Q: A phenylalanine on a loop of the toxin CcdB, from Rhodobacterales, lies beside a glutamate in an otherwise leucine-rich site. The target sequence is: MVRQFDVYQLRSRAYVLVLRNDLLEEFPLIPVASLEPLDTPYAAIRGLQPEIELGDLRLRLAPHVLATALPSELDTHIGNVPEHRDAIVRAFDVLLAGV

The starting minibinder is: SEEEEEKLKKAEEFGKEVKEELREILKEYMKEGEDGRQAYIIWMAYSSYAKRRALYLNEEEREKLREELVSFVRRLAKKLKEASQ

The two are predicted to dock like this:
Amino acid sequence: MVRQFDVYQLRSRAYVLVLRNDLLEEFPLIPVASLEPLDTPYAAIRGLQPEIELGDLRLRLAPHVLATALPSELDTHIGNVPEHRDAIVRAFDVLLAGV
Amino acid sequence: SEEEEEKLKKAEEFGKEVKEELREILKEYMKEGEDGRQAYIIWMAYSSYAKRRALYLNEEEREKLREELVSFVRRLAKKLKEASQ
Repeated sequence: MVRQFDVYQLRSRAYVLVLRNDLLEEFPLIPVASLEPLDTPYAAIRGLQPEIELGDLRLRLAPHVLATALPSELDTHIGNVPEHRDAIVRAFDVLLAGV
Repeated sequence: SEEEEEKLKKAEEFGKEVKEELREILKEYMKEGEDGRQAYIIWMAYSSYAKRRALYLNEEEREKLREELVSFVRRLAKKLKEASQ
């Protein structure tokens, strides 16, 4: 079952963060954001691109790099990051305020 | 080629139309809080999806995709409205 803030690795080896609220589970086209290697260039805007830590993985959220996935495309479940909820929410609030 | 350039132009025009169409459905929910974040996320993600898919679709297939995405987003908007009541 796909849950909000799940981290998956796609068959392409890219990491994604599931954004869909759990109450919207019935809608199979799932919004995801990219989780990028830390050496990926990023915007130096406070709060926009937080670091996400999951086990030995350290990745950077790119909330402006959004895609969709069907459940069948979410290849490998890596974990869930509820401890990063506030940082993730802030990142999207920064985007929403700046629009 | 001229044919490839025309396909790109039509796909971009389609993407802009879908993005605006989805925005019109979701804009009243793009407010602070969880529902607003979800509305924004859905709008941007689904619009990006439509633009990318349009590059590989003919006109009939693009119109079918538009109808499917609008239908999904209308159901999502209805769900968001019910949750706020």

How do they meet?

A: Every structure and binding outcome here is computed, and none is measured. The binder's second helix lays Ile41 and Tyr46 on a largely hydrophobic surface, while its Glu34, Arg37 and Gln38 make polar contacts. The third helix covers the target loop carrying that phenylalanine, Phe27. Each substitution is made in the parent, meaning the best binder so far.

Q: Would Arg37Glu be a step backward for this binder?

A: Yes, predicted binding worsens sharply. Arg37 lies against the target's Val89 and Phe92 and forms a salt bridge with its Asp93. Glutamate probably turns that attraction into repulsion, and the design finds no reliable placement.

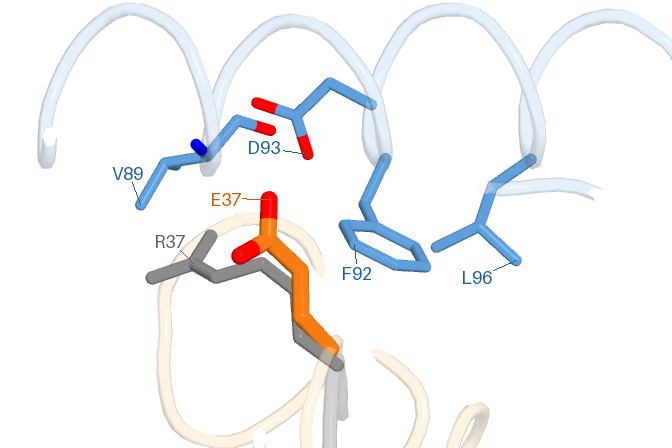
Arg37Glu, with the old side chain gray, the new one orange, and target residues Val89, Phe92, Asp93 and Leu96 blue. These views use one predicted model apiece and draw its polar contacts as dashes; the discussion ignores those that don't recur across predictions.

Q: Will the target be bound less tightly after Val73Ala?

A: No, more tightly, by prediction, and this becomes the parent. Neither side chain at this third-helix position keeps contact with the target. However, binder Phe72 now meets target Phe27 and Leu29, and binder Ala45 gains a backbone hydrogen bond to target Thr68. The smaller residue may let the helices settle better.

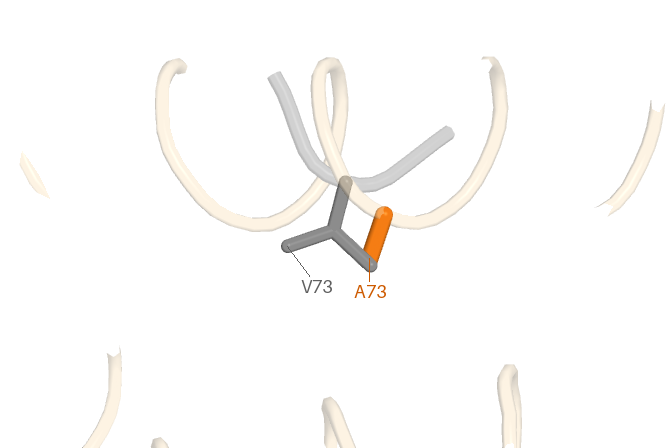
Val73Ala, with no target residue near enough to draw.

Q: Is Ile41Val a gain or a loss for binding, in your view?

A: Seemingly a large loss, as modelled. Valine touches the same target residues as isoleucine, Leu19, Pro31 and Phe92, so the contacts alone don't explain it. Being a carbon smaller, it may fill this hydrophobic patch less completely.

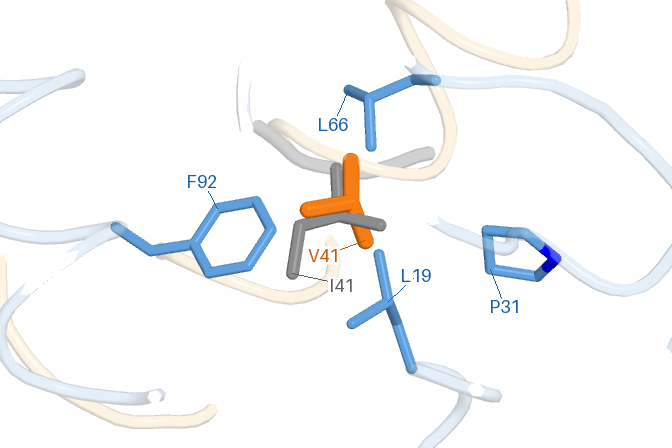
Ile41Val among target Leu19, Pro31, Leu66 and Phe92.

Q: Would Glu32Arg be considered an affinity-maturing change?

A: No, computed affinity stays flat, and the parent is kept. This loop position has no lasting target contact with either charge. A salt bridge appears between binder Glu34 and target Arg85, without evident benefit.

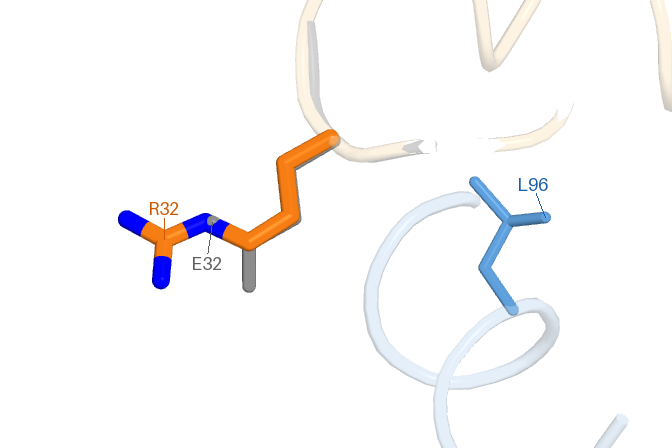
Glu32Arg near target Leu96.

Q: Is binding to the target preserved in the Lys79Tyr design?

A: No, it's predicted to be reduced. From the third helix, Lys79 hydrogen-bonds to the target's Leu23 backbone, rests on its Leu24 and pairs with its Glu26. Tyrosine only grazes that Leu23, suggesting that a flexible, positive side chain suits this loop better.

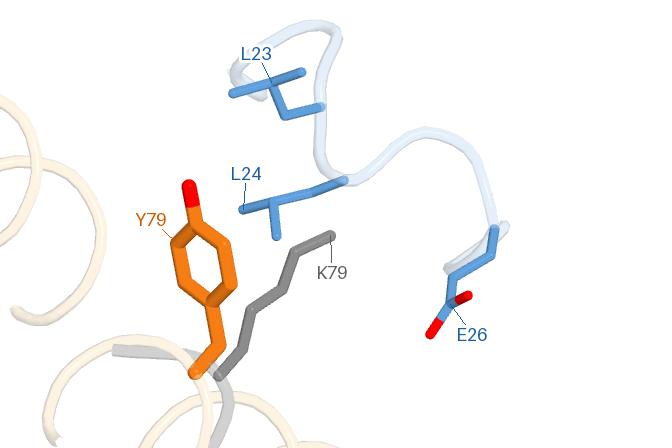
Lys79Tyr beside target Leu23, Leu24 and Glu26.

Q: Would Glu34Trp be a step backward?

A: Yes, modelled binding worsens greatly. Glu34 hydrogen-bonds to target Gln4 and Asn21, whereas tryptophan spreads over target Gln4, Phe5, Val89 and Phe92 without those bonds. Among other shifts, binder Arg37 leaves target Val89 and binder Gln38 leaves target Arg20. The added surface apparently cannot replace the polar pairing.

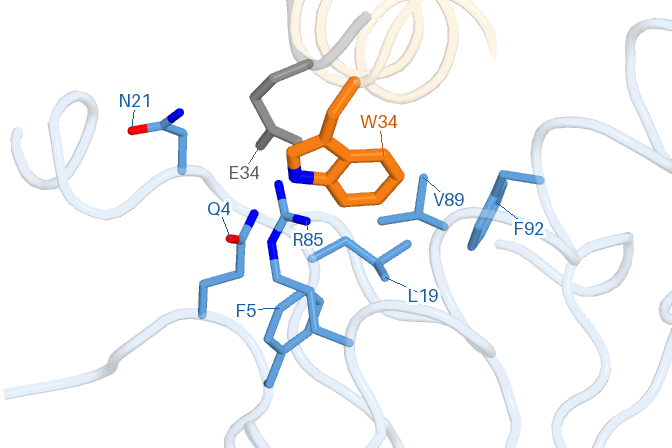
Glu34Trp with target Gln4, Phe5, Asn21, Val89 and Phe92.

Q: Will the target be held less tightly after Ser84Ala?

A: No, about equally tightly in the prediction, so the parent stays. Neither residue, near the end of the third helix, engages the target. Binder Arg52 gains a hydrogen bond to the backbone of target Thr68, to little apparent effect.

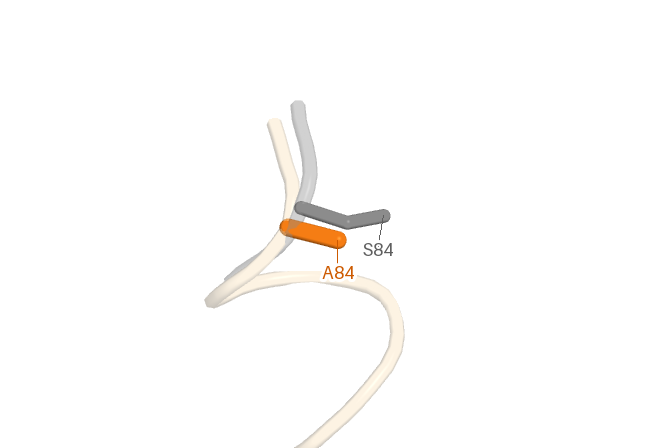
Ser84Ala, with no target residue within drawing range.

Q: Do you see Tyr46Ala as a gain or a loss?

A: A heavy predicted loss. Tyr46 hydrogen-bonds to the backbone of target Leu29 and leans on both that residue and target Thr68. Alanine has neither ring nor hydroxyl, and no convincing complex emerges. Either missing feature could be responsible.

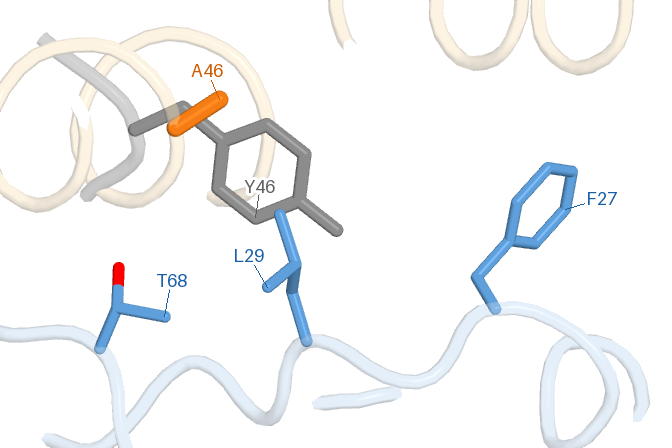
Tyr46Ala beside target Phe27, Leu29 and Thr68.

Q: Would Met30Tyr count as affinity maturation?

A: No, it severely erodes predicted affinity. Met30, in a binder loop, only brushes target Leu96, and tyrosine holds no contact, although binder Ile42 now reaches target Pro31. The contacts don't account for so large a drop.

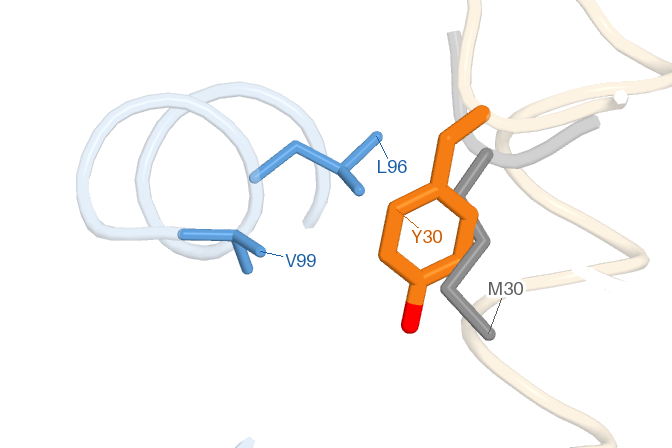
Met30Tyr near target Leu96 and Val99.

Q: Is binding preserved with Ile41Lys?

A: No, it's expected to be greatly reduced. Isoleucine nestles among target Leu19, Pro31 and Phe92, while the lysine design has no dependable bound arrangement. Burying a charge there is probably costly. Given the valine result, the patch seems to need both nonpolar character and the proper size.

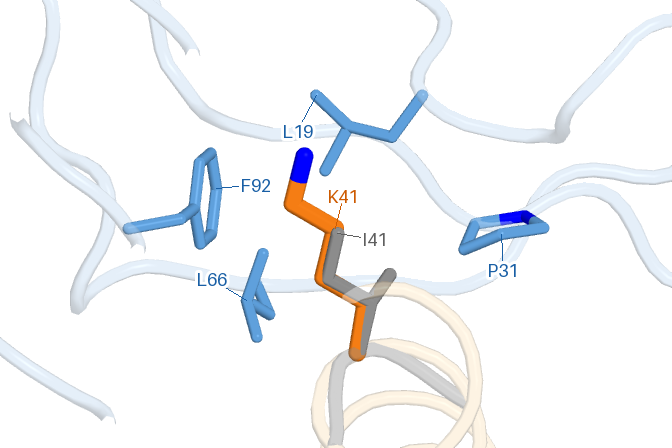
Ile41Lys laid onto the parent's pose, with target Leu19, Pro31, Leu66 and Phe92.

Q: Would Ser48Phe set this binder back?

A: Yes, computed binding worsens. Serine, on the second helix, scarcely reaches target Leu66. Phenylalanine presses against it, but binder Ala45 loses its backbone hydrogen bond to target Thr68. The ring may prop the helix away from that strand.

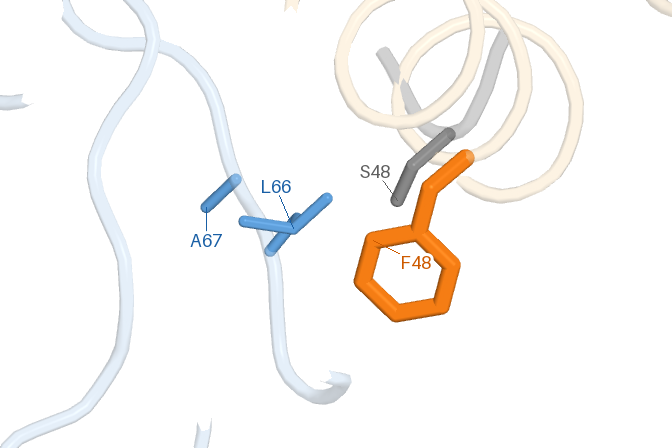
Ser48Phe beside target Leu66 and Ala67.

Q: Will the target be bound less tightly after Glu34Leu?

A: Yes, far less tightly, as modelled. Leucine cannot make glutamate's hydrogen bonds to target Gln4 and Asn21, and the binder's placement becomes uncertain. As with tryptophan, a hydrophobic side chain seems poorly matched to these amides.

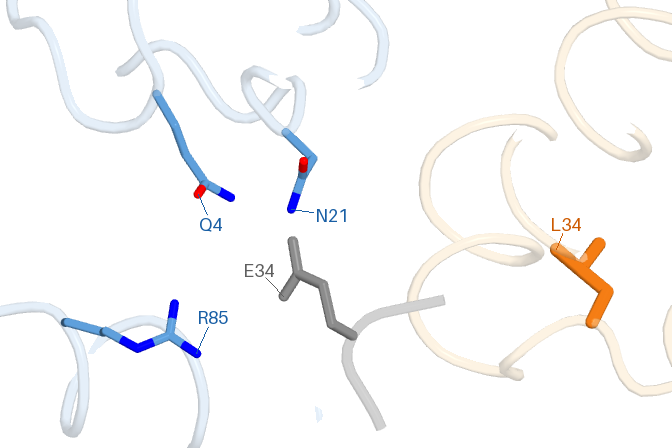
Glu34Leu laid onto the parent's pose, with target Gln4, Asn21 and Arg85.

Q: In your view, is Leu69Phe a gain or a loss?

A: Seemingly a large loss in computed binding. Leu69, on the third helix, skims target Leu29. Phenylalanine makes fuller contact, but binder Phe72 loses its hold on that same leucine, and binder Ala45 loses its bond to target Thr68. The extra bulk may displace more useful interactions.

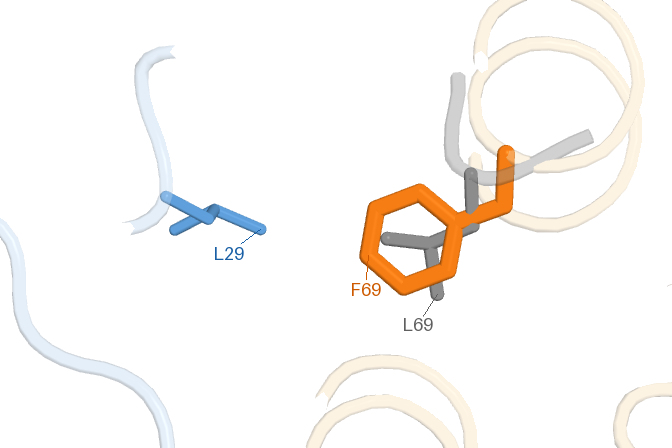
Leu69Phe beside target Leu29.

Q: Would Glu34Gln be an affinity-maturing substitution?

A: No, predicted affinity erodes steeply. Glutamine has nearly glutamate's shape, yet the hydrogen bonds to target Gln4 and Asn21 give way to a faint touch on the latter. Binder Ile42 meets target Pro31 without making up for it. With tryptophan and leucine also faring badly, the carboxylate itself appears to matter.

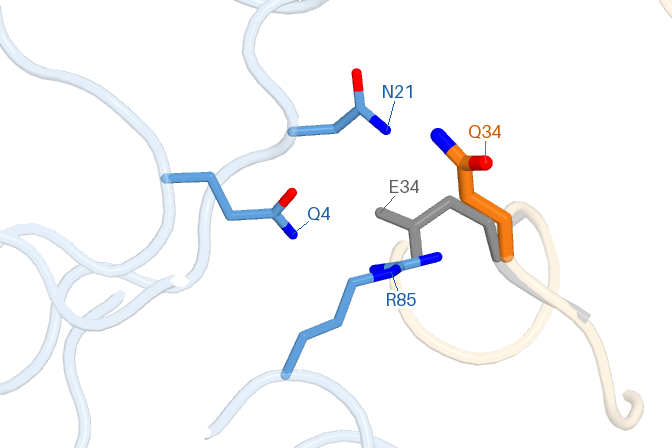
Glu34Gln with target Gln4, Asn21 and Arg85.

Q: Is binding preserved in the Gln38Leu design?

A: No, it's much reduced in the prediction. Gln38 hydrogen-bonds to the target backbone at Leu19 and Asn21 and lies along target Arg20, Asn21 and Leu24. With leucine, no trustworthy docking remains, plausibly because those backbone groups lose their partner.

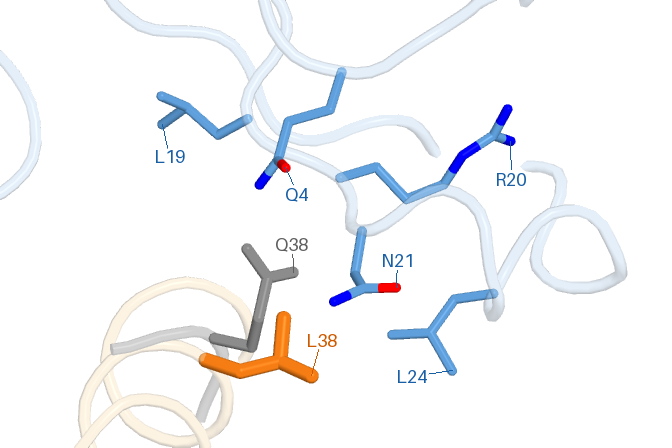
Gln38Leu laid onto the parent's pose, with target Gln4, Leu19, Arg20, Asn21 and Leu24.

Q: Would Glu32Lys be a step backward?

A: No, the prediction is more like standing still, and the parent is retained. Glutamate makes no sustained contact, lysine just grazes target Leu96, and binder Ile42 picks up target Pro31. As with arginine, the charge here seems unimportant.

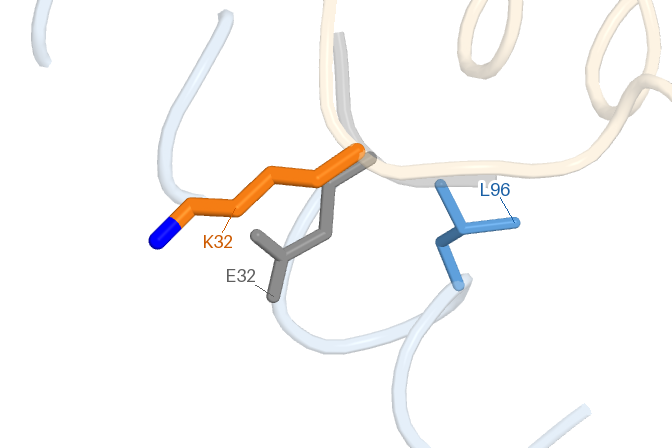
Glu32Lys near target Leu96.

Q: Will the target be held less tightly after Arg75Lys?

A: No, it's expected to be held more tightly, and this design, which retains Ala73, becomes the parent. Arg75, on the third helix, rests on target Phe27. Lysine keeps that contact and also lies against target Glu26, forming a salt bridge. Since the charge is unchanged, the shorter side chain probably positions it better.

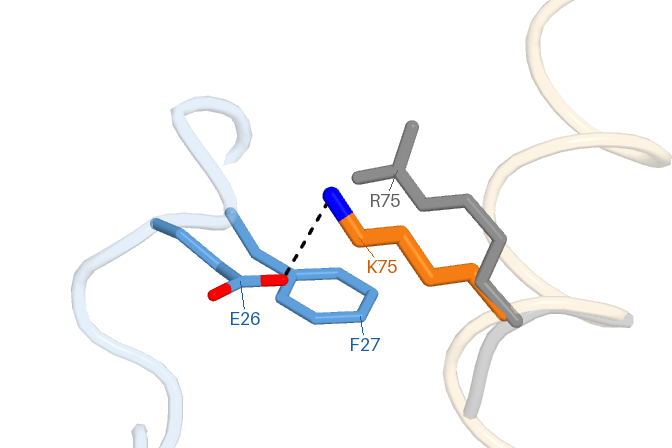
Arg75Lys beside target Glu26 and Phe27.

Q: Would you call Phe72Leu a gain or a loss?

A: Seemingly a gain in modelled binding, so it is carried forward. Phe72 contacts target Phe27, Pro28 and Leu29, and leucine gives up only the proline. That doesn't itself explain an improvement, though a smaller hydrophobic residue may fit the loop more comfortably.

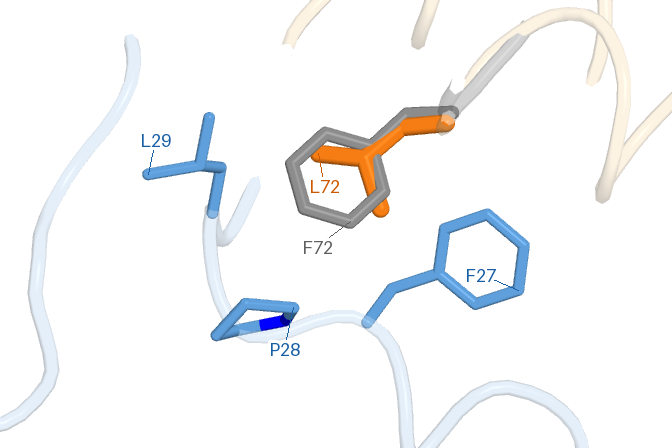
Phe72Leu against target Phe27, Pro28 and Leu29.

Q: Which design is best overall?

A: The one combining Val73Ala, Arg75Lys and Phe72Leu. It is predicted to bind far better than the start, with a confidently modelled interface. Its sequence is: SEEEEEKLKKAEEFGKEVKEELREILKEYMKEGEDGRQAYIIWMAYSSYAKRRALYLNEEEREKLREELVSLARKLAKKLKEASQ

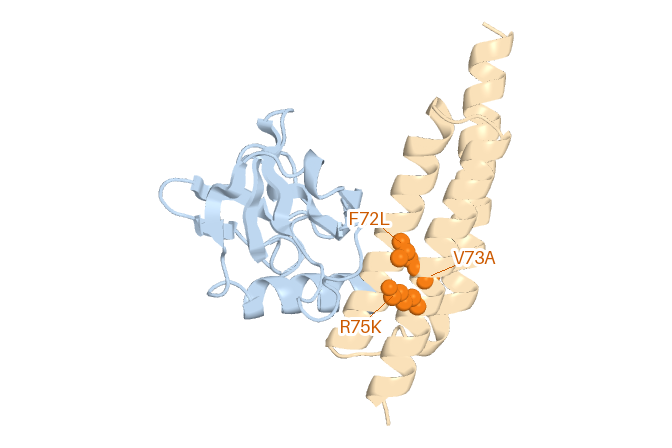
The final complex, target pale blue and binder pale orange, with the Phe72Leu, Val73Ala and Arg75Lys side chains as orange spheres.

Q: What does this target want from a binder?

A: The predictions favor a closely matched second helix. It offers a carboxylate at 34 for target Gln4 and Asn21, arginine at 37 for target Asp93, and a glutamine amide at 38 for the target backbone. Isoleucine at 41 fills the patch formed by target Leu19, Pro31 and Phe92, and tyrosine at 46 both covers and hydrogen-bonds to target Leu29.

On the third helix, where all the improvements arise, they favor leucine at 72 against target Phe27 and Leu29, a small alanine at 73, and lysines at 75 and 79 pairing with target Glu26.

They are indifferent to the changes tried at binder positions 32 and 84. They disfavor removing the second helix's polar contacts, shrinking or charging Ile41, and introducing aromatic bulk at binder positions 30, 34, 48, 69 or 79, even where a ring adds contact of its own.